Researcher: A cysteine near the C-terminus of the bacterial sulfurtransferase TusE carries the sulfur that this protein relays. TusE is our target, and the binder is a helical minibinder of 77 residues.

Target sequence: MKKVLANKEIDVNEEGYLLDFTQWNKEVGNSLAEECDIVLTPRHWEFIEYIHDKYNKEEPLSIRGIKKSGEFDVKEFYALFPGGPLKKATLIAGIPKPKSCI

Starting binder: SEEKEEALEAYREALEAVGVGREDVEEIVEDARDIPEDQLTARELIQVFSEVRRKYGIPRRKLRRIARLLRRRPRFQ

The predicted pose of the binder on its target:
Amino acid sequence: MKKVLANKEIDVNEEGYLLDFTQWNKEVGNSLAEECDIVLTPRHWEFIEYIHDKYNKEEPLSIRGIKKSGEFDVKEFYALFPGGPLKKATLIAGIPKPKSCI
Amino acid sequence: SEEKEEALEAYREALEAVGVGREDVEEIVEDARDIPEDQLTARELIQVFSEVRRKYGIPRRKLRRIARLLRRRPRFQ
Repeated sequence: MKKVLANKEIDVNEEGYLLDFTQWNKEVGNSLAEECDIVLTPRHWEFIEYIHDKYNKEEPLSIRGIKKSGEFDVKEFYALFPGGPLKKATLIAGIPKPKSCI
Repeated sequence: SEEKEEALEAYREALEAVGVGREDVEEIVEDARDIPEDQLTARELIQVFSEVRRKYGIPRRKLRRIARLLRRRPRFQ
């Protein structure tokens, strides 16, 4: 299905995840965050960059992996993306829903 | 806080009930301890289990049993 994000038609699945990562950019990311009532700060973008790095390396994304990175704090992750941070962060980052995500 | 520790104890008991070994239970509970108290819900505890259960050889279907055991507790109702 199609959704208007950043004044562009973006292809999304029934849950709102992007079907085509090449359609993602920071403006689309901001639009997705607004739908979650999240204002993206520089620290949010650091988490998004981490998520993209994991995705590009075909490495799994998990809350435990964030803890073990040594660069990010789990408490902080929940504060930046409240109410389901793994789901919200991956949605906003424009990558597929993590396999562990329920 | 005392409420947070009660939630983590309920989680410990649920993990043991689905067959997680004692040492592994401690590791999982410590991972869950990092969750802020106001977001320490049954849903997030199930999410933590979902991420690590593969390491312990526990089938994905146990997610429903963990959920059921947690939601029996007054704290998670």

How should I read the comparisons?

Modeller: Every structure and every effect on binding here is inferred by computation, and none is measured. Each step mutates the binder and compares the result with the parent sequence, meaning the best design so far.

Researcher: The first step is p.Pro36Glu, in a binder loop. What does the proline touch?

Modeller: The starting binder has no reliable placement on TusE, so I cannot assign it contacts. The mutation is computed to be unfavorable. The variant has no dependable pose either, which leaves the result without a structural explanation.

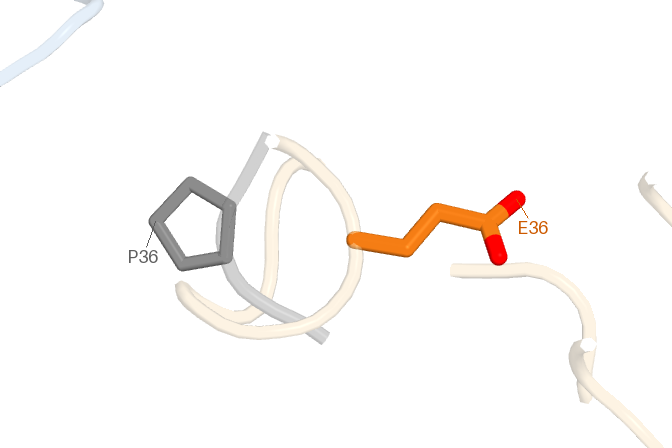
The site of p.Pro36Glu, with no target residue near enough to draw; close-ups show the old side chain in gray, the new one in orange and target residues in blue. Here and below, any dashes link polar atoms that lie close in one sampled model; only those that persist from model to model count as bonds in the text.

Researcher: What about p.Gln39Leu, in the same loop?

Modeller: The glutamine's partners are likewise unknown at this stage. Leucine is inferior by the score, and the placement stays uncertain. It removes an amide capable of hydrogen bonding, though I cannot tie that to a particular contact.

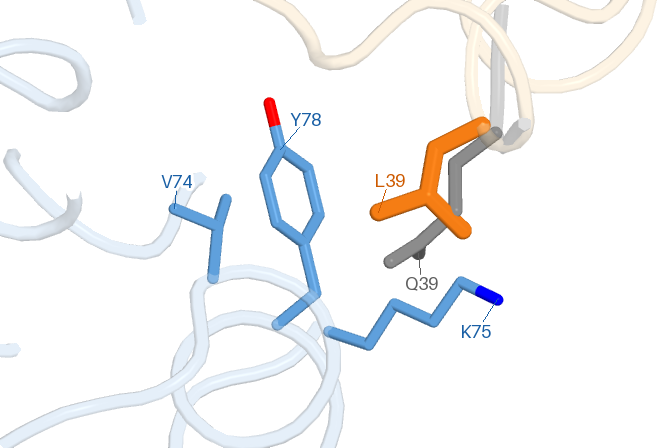
The mutation p.Gln39Leu with target Val74, Lys75 and Tyr78.

Researcher: And p.Ile35Gln, which makes a loop position polar?

Modeller: Ile35 has no assignable contacts, and the change is predicted to be deleterious. No trustworthy pose emerges to say why.

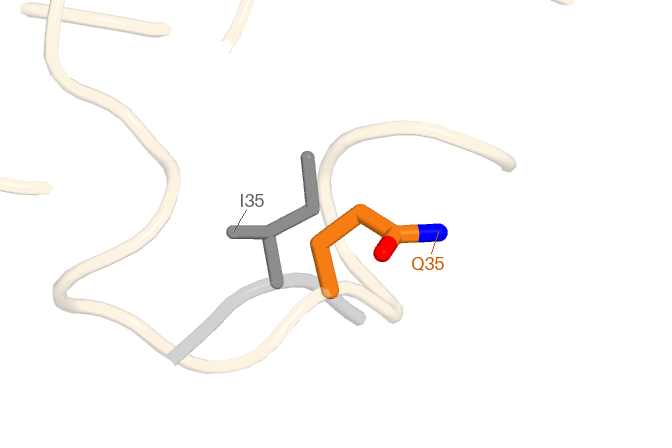
The site of p.Ile35Gln, with no target residue in drawing range.

Researcher: How does a charge reversal in the binder's third helix, p.Glu51Arg, fare?

Modeller: I cannot yet locate Glu51 against the target. Arginine is computed to be unfavorable, with the docking still unresolved. An extra positive charge may suit a target rich in lysines poorly, but that is conjecture.

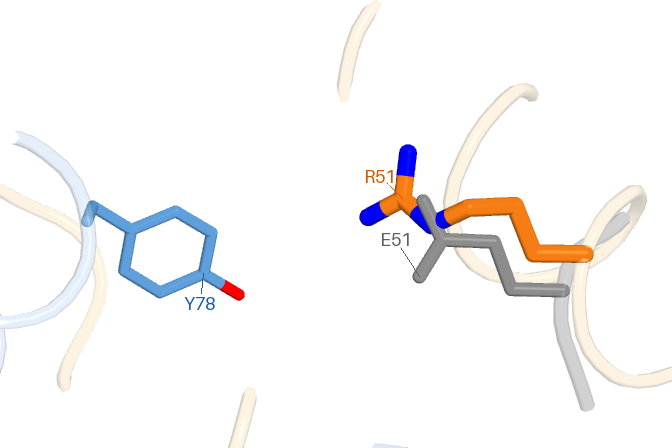
The mutation p.Glu51Arg with target Tyr78.

Researcher: Does p.Ile35Met, which keeps that position hydrophobic, change anything?

Modeller: The isoleucine still has no defined partner. Methionine is inferior by the score and gives no reliable pose, so contacts cannot explain the difference. The starting binder remains the parent sequence.

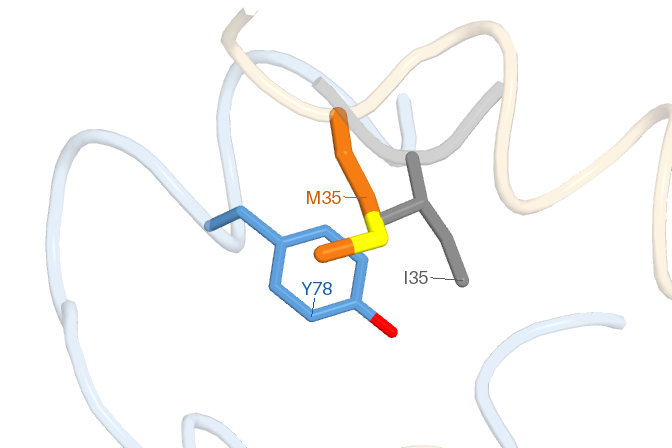
The mutation p.Ile35Met with target Tyr78.

Researcher: Next is p.Ile46Leu, in the third helix. What follows from swapping isomers?

Modeller: Ile46 has no known contacts to lose. The modelled interface improves, and this variant becomes the parent sequence. The binder now takes a credible pose, in which Leu46 only grazes target Ile102. So light a contact hardly explains the gain. Leucine suits helices better than the beta-branched isoleucine, so it may steady the helix that faces TusE.

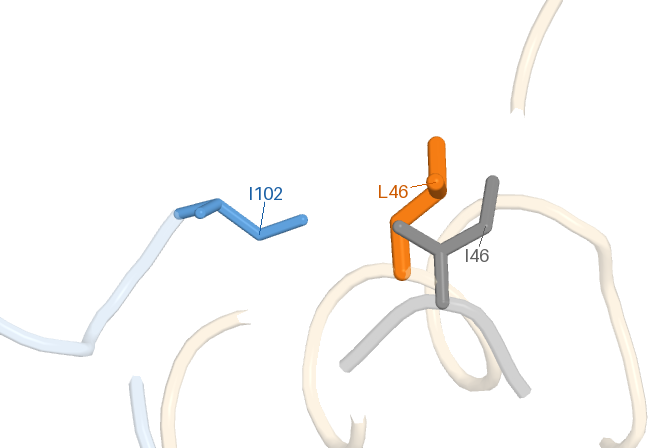
The mutation p.Ile46Leu with target Ile102.

Researcher: What does p.Pro36Glu do on this background?

Modeller: Here Pro36 rests against target Lys75 and Tyr78. Replacing it is predicted to be strongly deleterious, and the binder loses its defined placement. Proline probably provides both a small nonpolar surface and a restrained loop backbone, while a flexible, charged glutamate is a poor substitute for either.

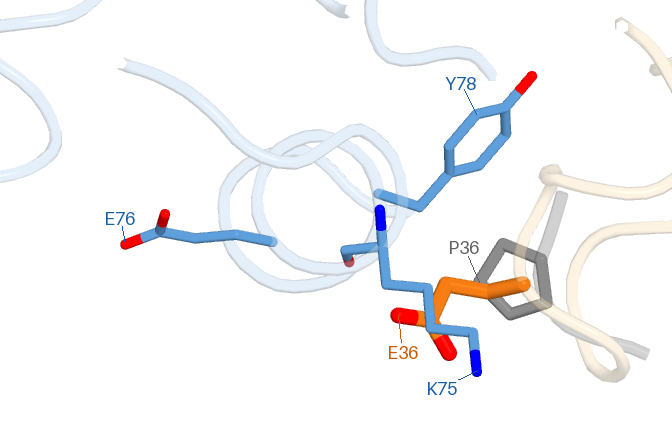
The mutation p.Pro36Glu with target Lys75, Glu76 and Tyr78.

Researcher: And p.Glu44Tyr, in the third helix?

Modeller: Glu44 lies against target Tyr78 and hydrogen bonds to it. Tyrosine is computed to be unfavorable. The variant cannot be placed with confidence, perhaps because a bulky ring does not fit the space beside the target's own tyrosine.

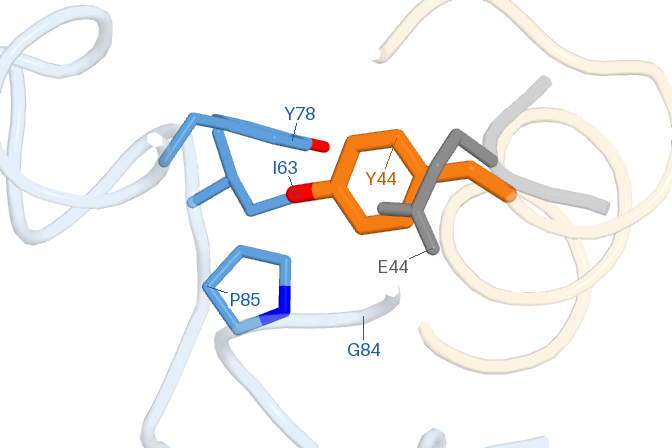
The mutation p.Glu44Tyr with target Ile63, Tyr78, Gly84 and Pro85.

Researcher: How does p.Ile35Gln compare with the current parent sequence?

Modeller: In that design, Ile35 leans on target Tyr78. The modelled interface deteriorates sharply, leaving no dependable pose. A polar amide is probably a poor replacement for hydrocarbon against that ring. Since methionine also falls short on the starting background, isoleucine's branched shape may matter too.

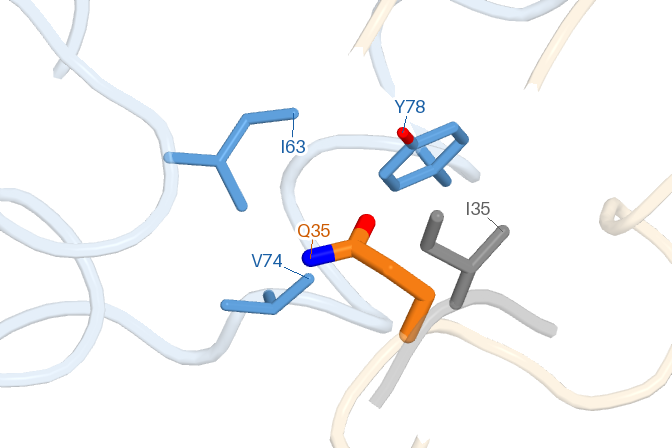
The mutation p.Ile35Gln with target Ile63, Val74 and Tyr78.

Researcher: What happens with p.Lys55Glu, a charge reversal farther along the third helix?

Modeller: Lys55 makes no consistent contact with TusE. The mutation is predicted to strengthen binding and is carried forward. Glu55 forms salt bridges with target Arg64 and Lys68, so matching this basic patch is the likely benefit.

Other contacts shift as well. Binder Asp31 gains a salt bridge to target Lys67 and stops packing against target Arg64, which binder Val52 now touches. Packing is also lost between binder Asp34 and target Lys67, and between binder Gln47 and target Cys101.

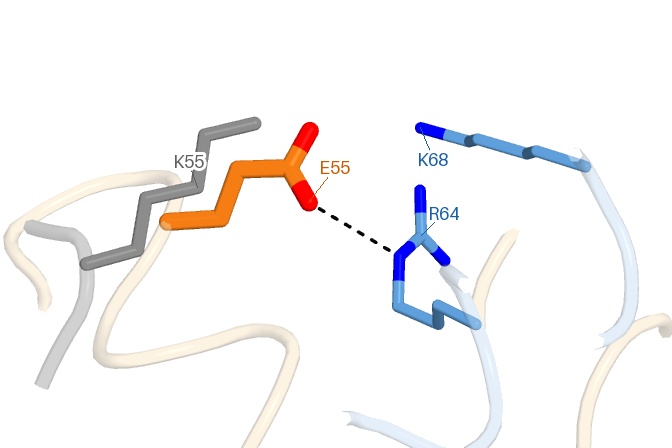
The mutation p.Lys55Glu with target Arg64 and Lys68.

Researcher: With Glu55 in place, what is the effect of p.Pro36Glu?

Modeller: Pro36 now sits against target Tyr78 alone. The variant is far inferior by the score, and its docking becomes uncertain. The added salt bridges apparently cannot make up for whatever shape and packing the proline supplies.

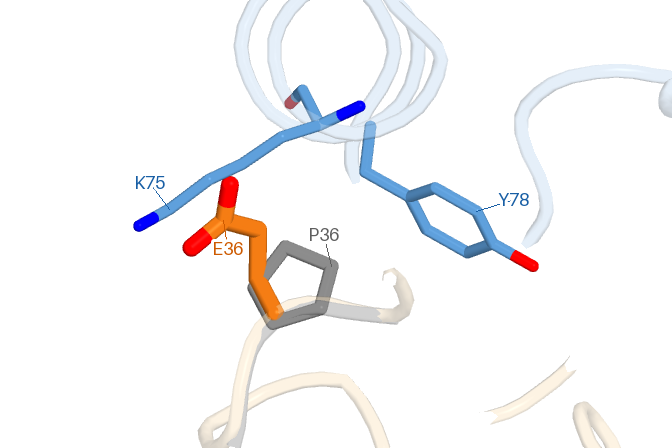
The mutation p.Pro36Glu with target Lys75 and Tyr78.

Researcher: Turning to the binder's second helix, what about p.Asp34Met?

Modeller: Asp34 forms a salt bridge with target Lys67 and touches target Val74. Methionine is predicted to weaken binding. It packs against both residues, and binder Gln47 regains its contact with target Cys101, but the charge pair is gone. That pair seems to be worth more than the added nonpolar contact.

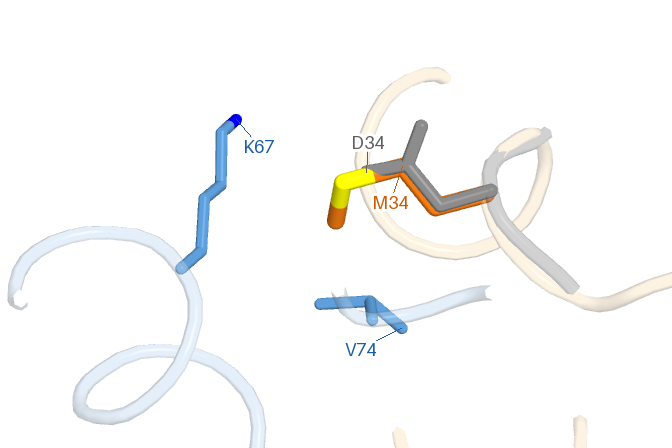
The mutation p.Asp34Met with target Lys67 and Val74.

Researcher: And p.Asp31Trp, one turn earlier in that helix?

Modeller: Asp31 pairs with the charges of target Arg64 and Lys67. The substitution is computed to be unfavorable. Tryptophan lies against target Ile63 and Arg64, but it forms neither salt bridge. I infer that this part of the site rewards a negative charge more than a large aromatic surface.

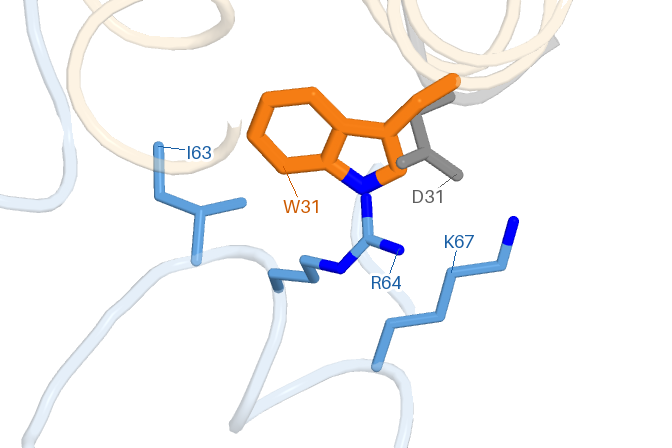
The mutation p.Asp31Trp with target Ile63, Arg64 and Lys67.

Researcher: What does p.Glu44Asn do?

Modeller: Glu44 still touches target Tyr78 and hydrogen bonds to it. Asparagine is superior by the score and joins the parent sequence. It keeps the packing against Tyr78 without that hydrogen bond. Elsewhere, binder Arg43 comes to rest against target Lys87, and binder Glu51 against target Arg64. A shorter, neutral side chain may let the helix settle more closely, which would also fit the result with the larger tyrosine.

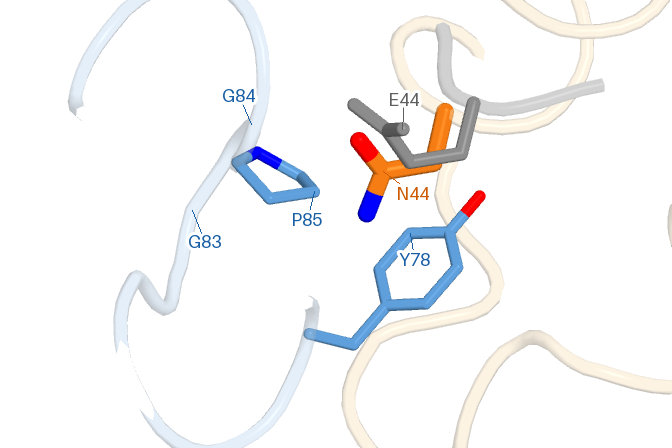
The mutation p.Glu44Asn with target Tyr78, Gly83, Gly84 and Pro85.

Researcher: How does p.Glu55Lys, which restores the starting residue, fare alongside Asn44?

Modeller: Glu55 bridges to target Arg64 and Lys68. With lysine, the modelled interface deteriorates. Its positive charge sits close to those same two residues, so repulsion probably replaces attraction. Binder Asp31 also loses its salt bridge to target Lys67, and binder Gln39 its hydrogen bond to the backbone of target Gly83.

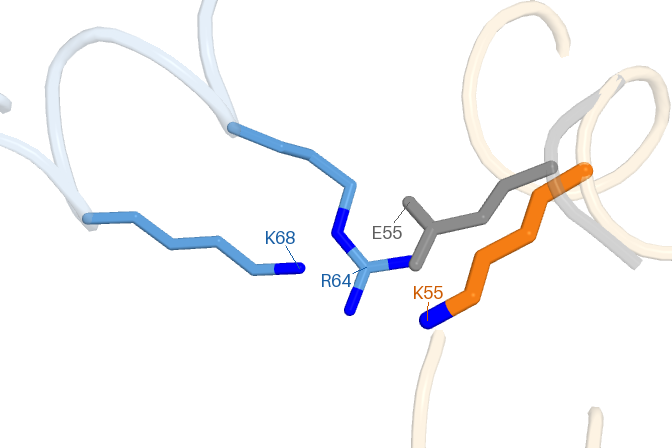
The mutation p.Glu55Lys with target Arg64 and Lys68.

Researcher: What about p.Ile66Leu, in the binder's fourth helix?

Modeller: Ile66 has no persistent partner on the target. The mutation is predicted to be beneficial, and it is kept. Leu66 has no such partner either, so the contacts do not account for the result. Better helix formation or packing within the binder is a possibility.

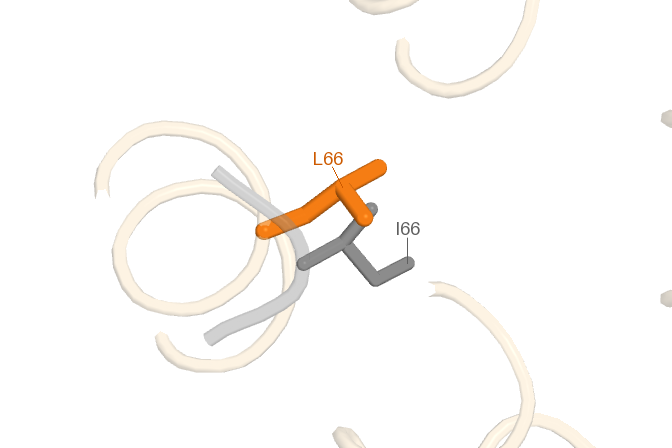
The site of p.Ile66Leu, with no target residue close enough to show.

Researcher: And p.Glu55Lys on the background that carries Leu66?

Modeller: Glu55 retains its salt bridges with target Arg64 and Lys68. The reversal is predicted to weaken binding, so glutamate stays. Lysine again brings like charges together, this time without other contact changes, which supports a direct electrostatic explanation.

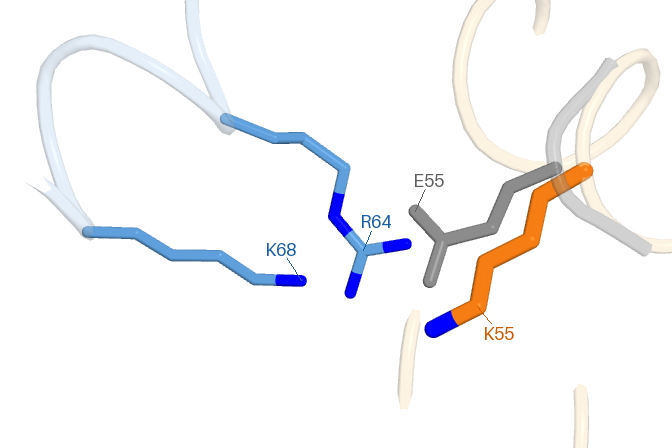
The mutation p.Glu55Lys beside target Arg64 and Lys68.

Researcher: What happens with p.Glu51Pro, in the third helix?

Modeller: Glu51 fits against target Ser62, Ile63 and Arg64, and hydrogen bonds to the backbone of the latter two. Proline is computed to be highly unfavorable, and no reliable pose remains. The glutamate probably caps exposed backbone amides at the start of a target helix. Neither proline nor the earlier arginine has a side chain that can accept those bonds, and proline may also distort the binder's own helix.

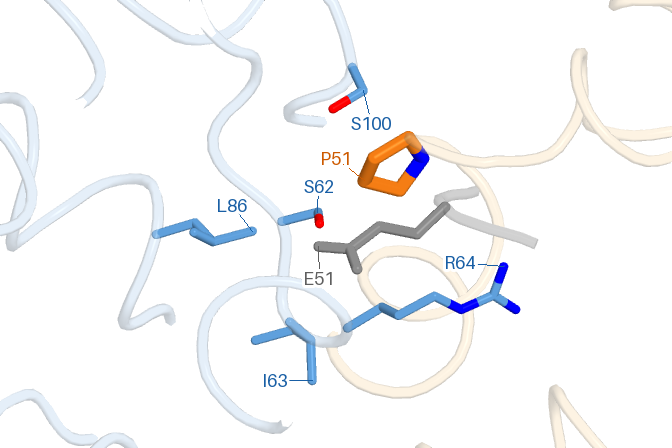
The mutation p.Glu51Pro with target Ser62, Ile63, Arg64, Leu86 and Ser100.

Researcher: Which design is best overall?

Modeller: It is the one carrying p.Glu44Asn/p.Ile46Leu/p.Lys55Glu/p.Ile66Leu. It is far superior to the start by the score, and its interface is predicted with confidence.

Final binder: SEEKEEALEAYREALEAVGVGREDVEEIVEDARDIPEDQLTARNLLQVFSEVRREYGIPRRKLRRLARLLRRRPRFQ

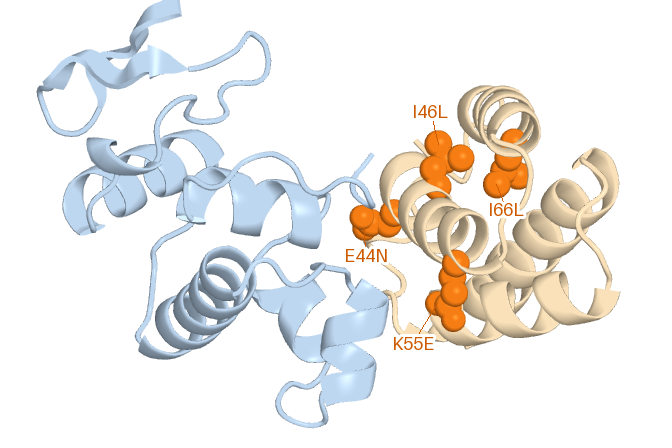
The whole final complex, with the target in pale blue, the binder in pale orange and the side chains that differ from the start as orange spheres.

Researcher: What does this target want from a binder, then?

Modeller: The predictions favor acidic side chains facing its basic helices. In the final model, binder Glu27, Asp31, Asp34 and Glu55 share salt bridges across target Arg64, Lys67, Lys68 and Lys75, while binder Glu51 hydrogen bonds to the backbone of target Ile63 and Arg64.

They also favor a close fit around target Tyr78, made by the binder's branched, nonpolar Ile35, rigid Pro36, and the amides Gln39 and Asn44. Those amides reach the target backbone too, Gln39 at Tyr78 and Gly83, and Asn44 at Gly84. Binder Arg43, Gln47 and Arg54 engage the target's C-terminal tail, although no step tests them. At binder positions 46 and 66, leucine is preferred to isoleucine, possibly for the sake of the fold.

Researcher: And what should a designer avoid?

Modeller: On the binder, the predictions argue against positive charge at 51 or 55, against trading the salt bridges at 31 and 34 for hydrophobic contact, and against a bulky ring at 44. The largest computed penalties come from glutamine at 35, glutamate at 36 and proline at 51, so the models most favor preserving the loop against target Tyr78 and the glutamate that meets the target's backbone.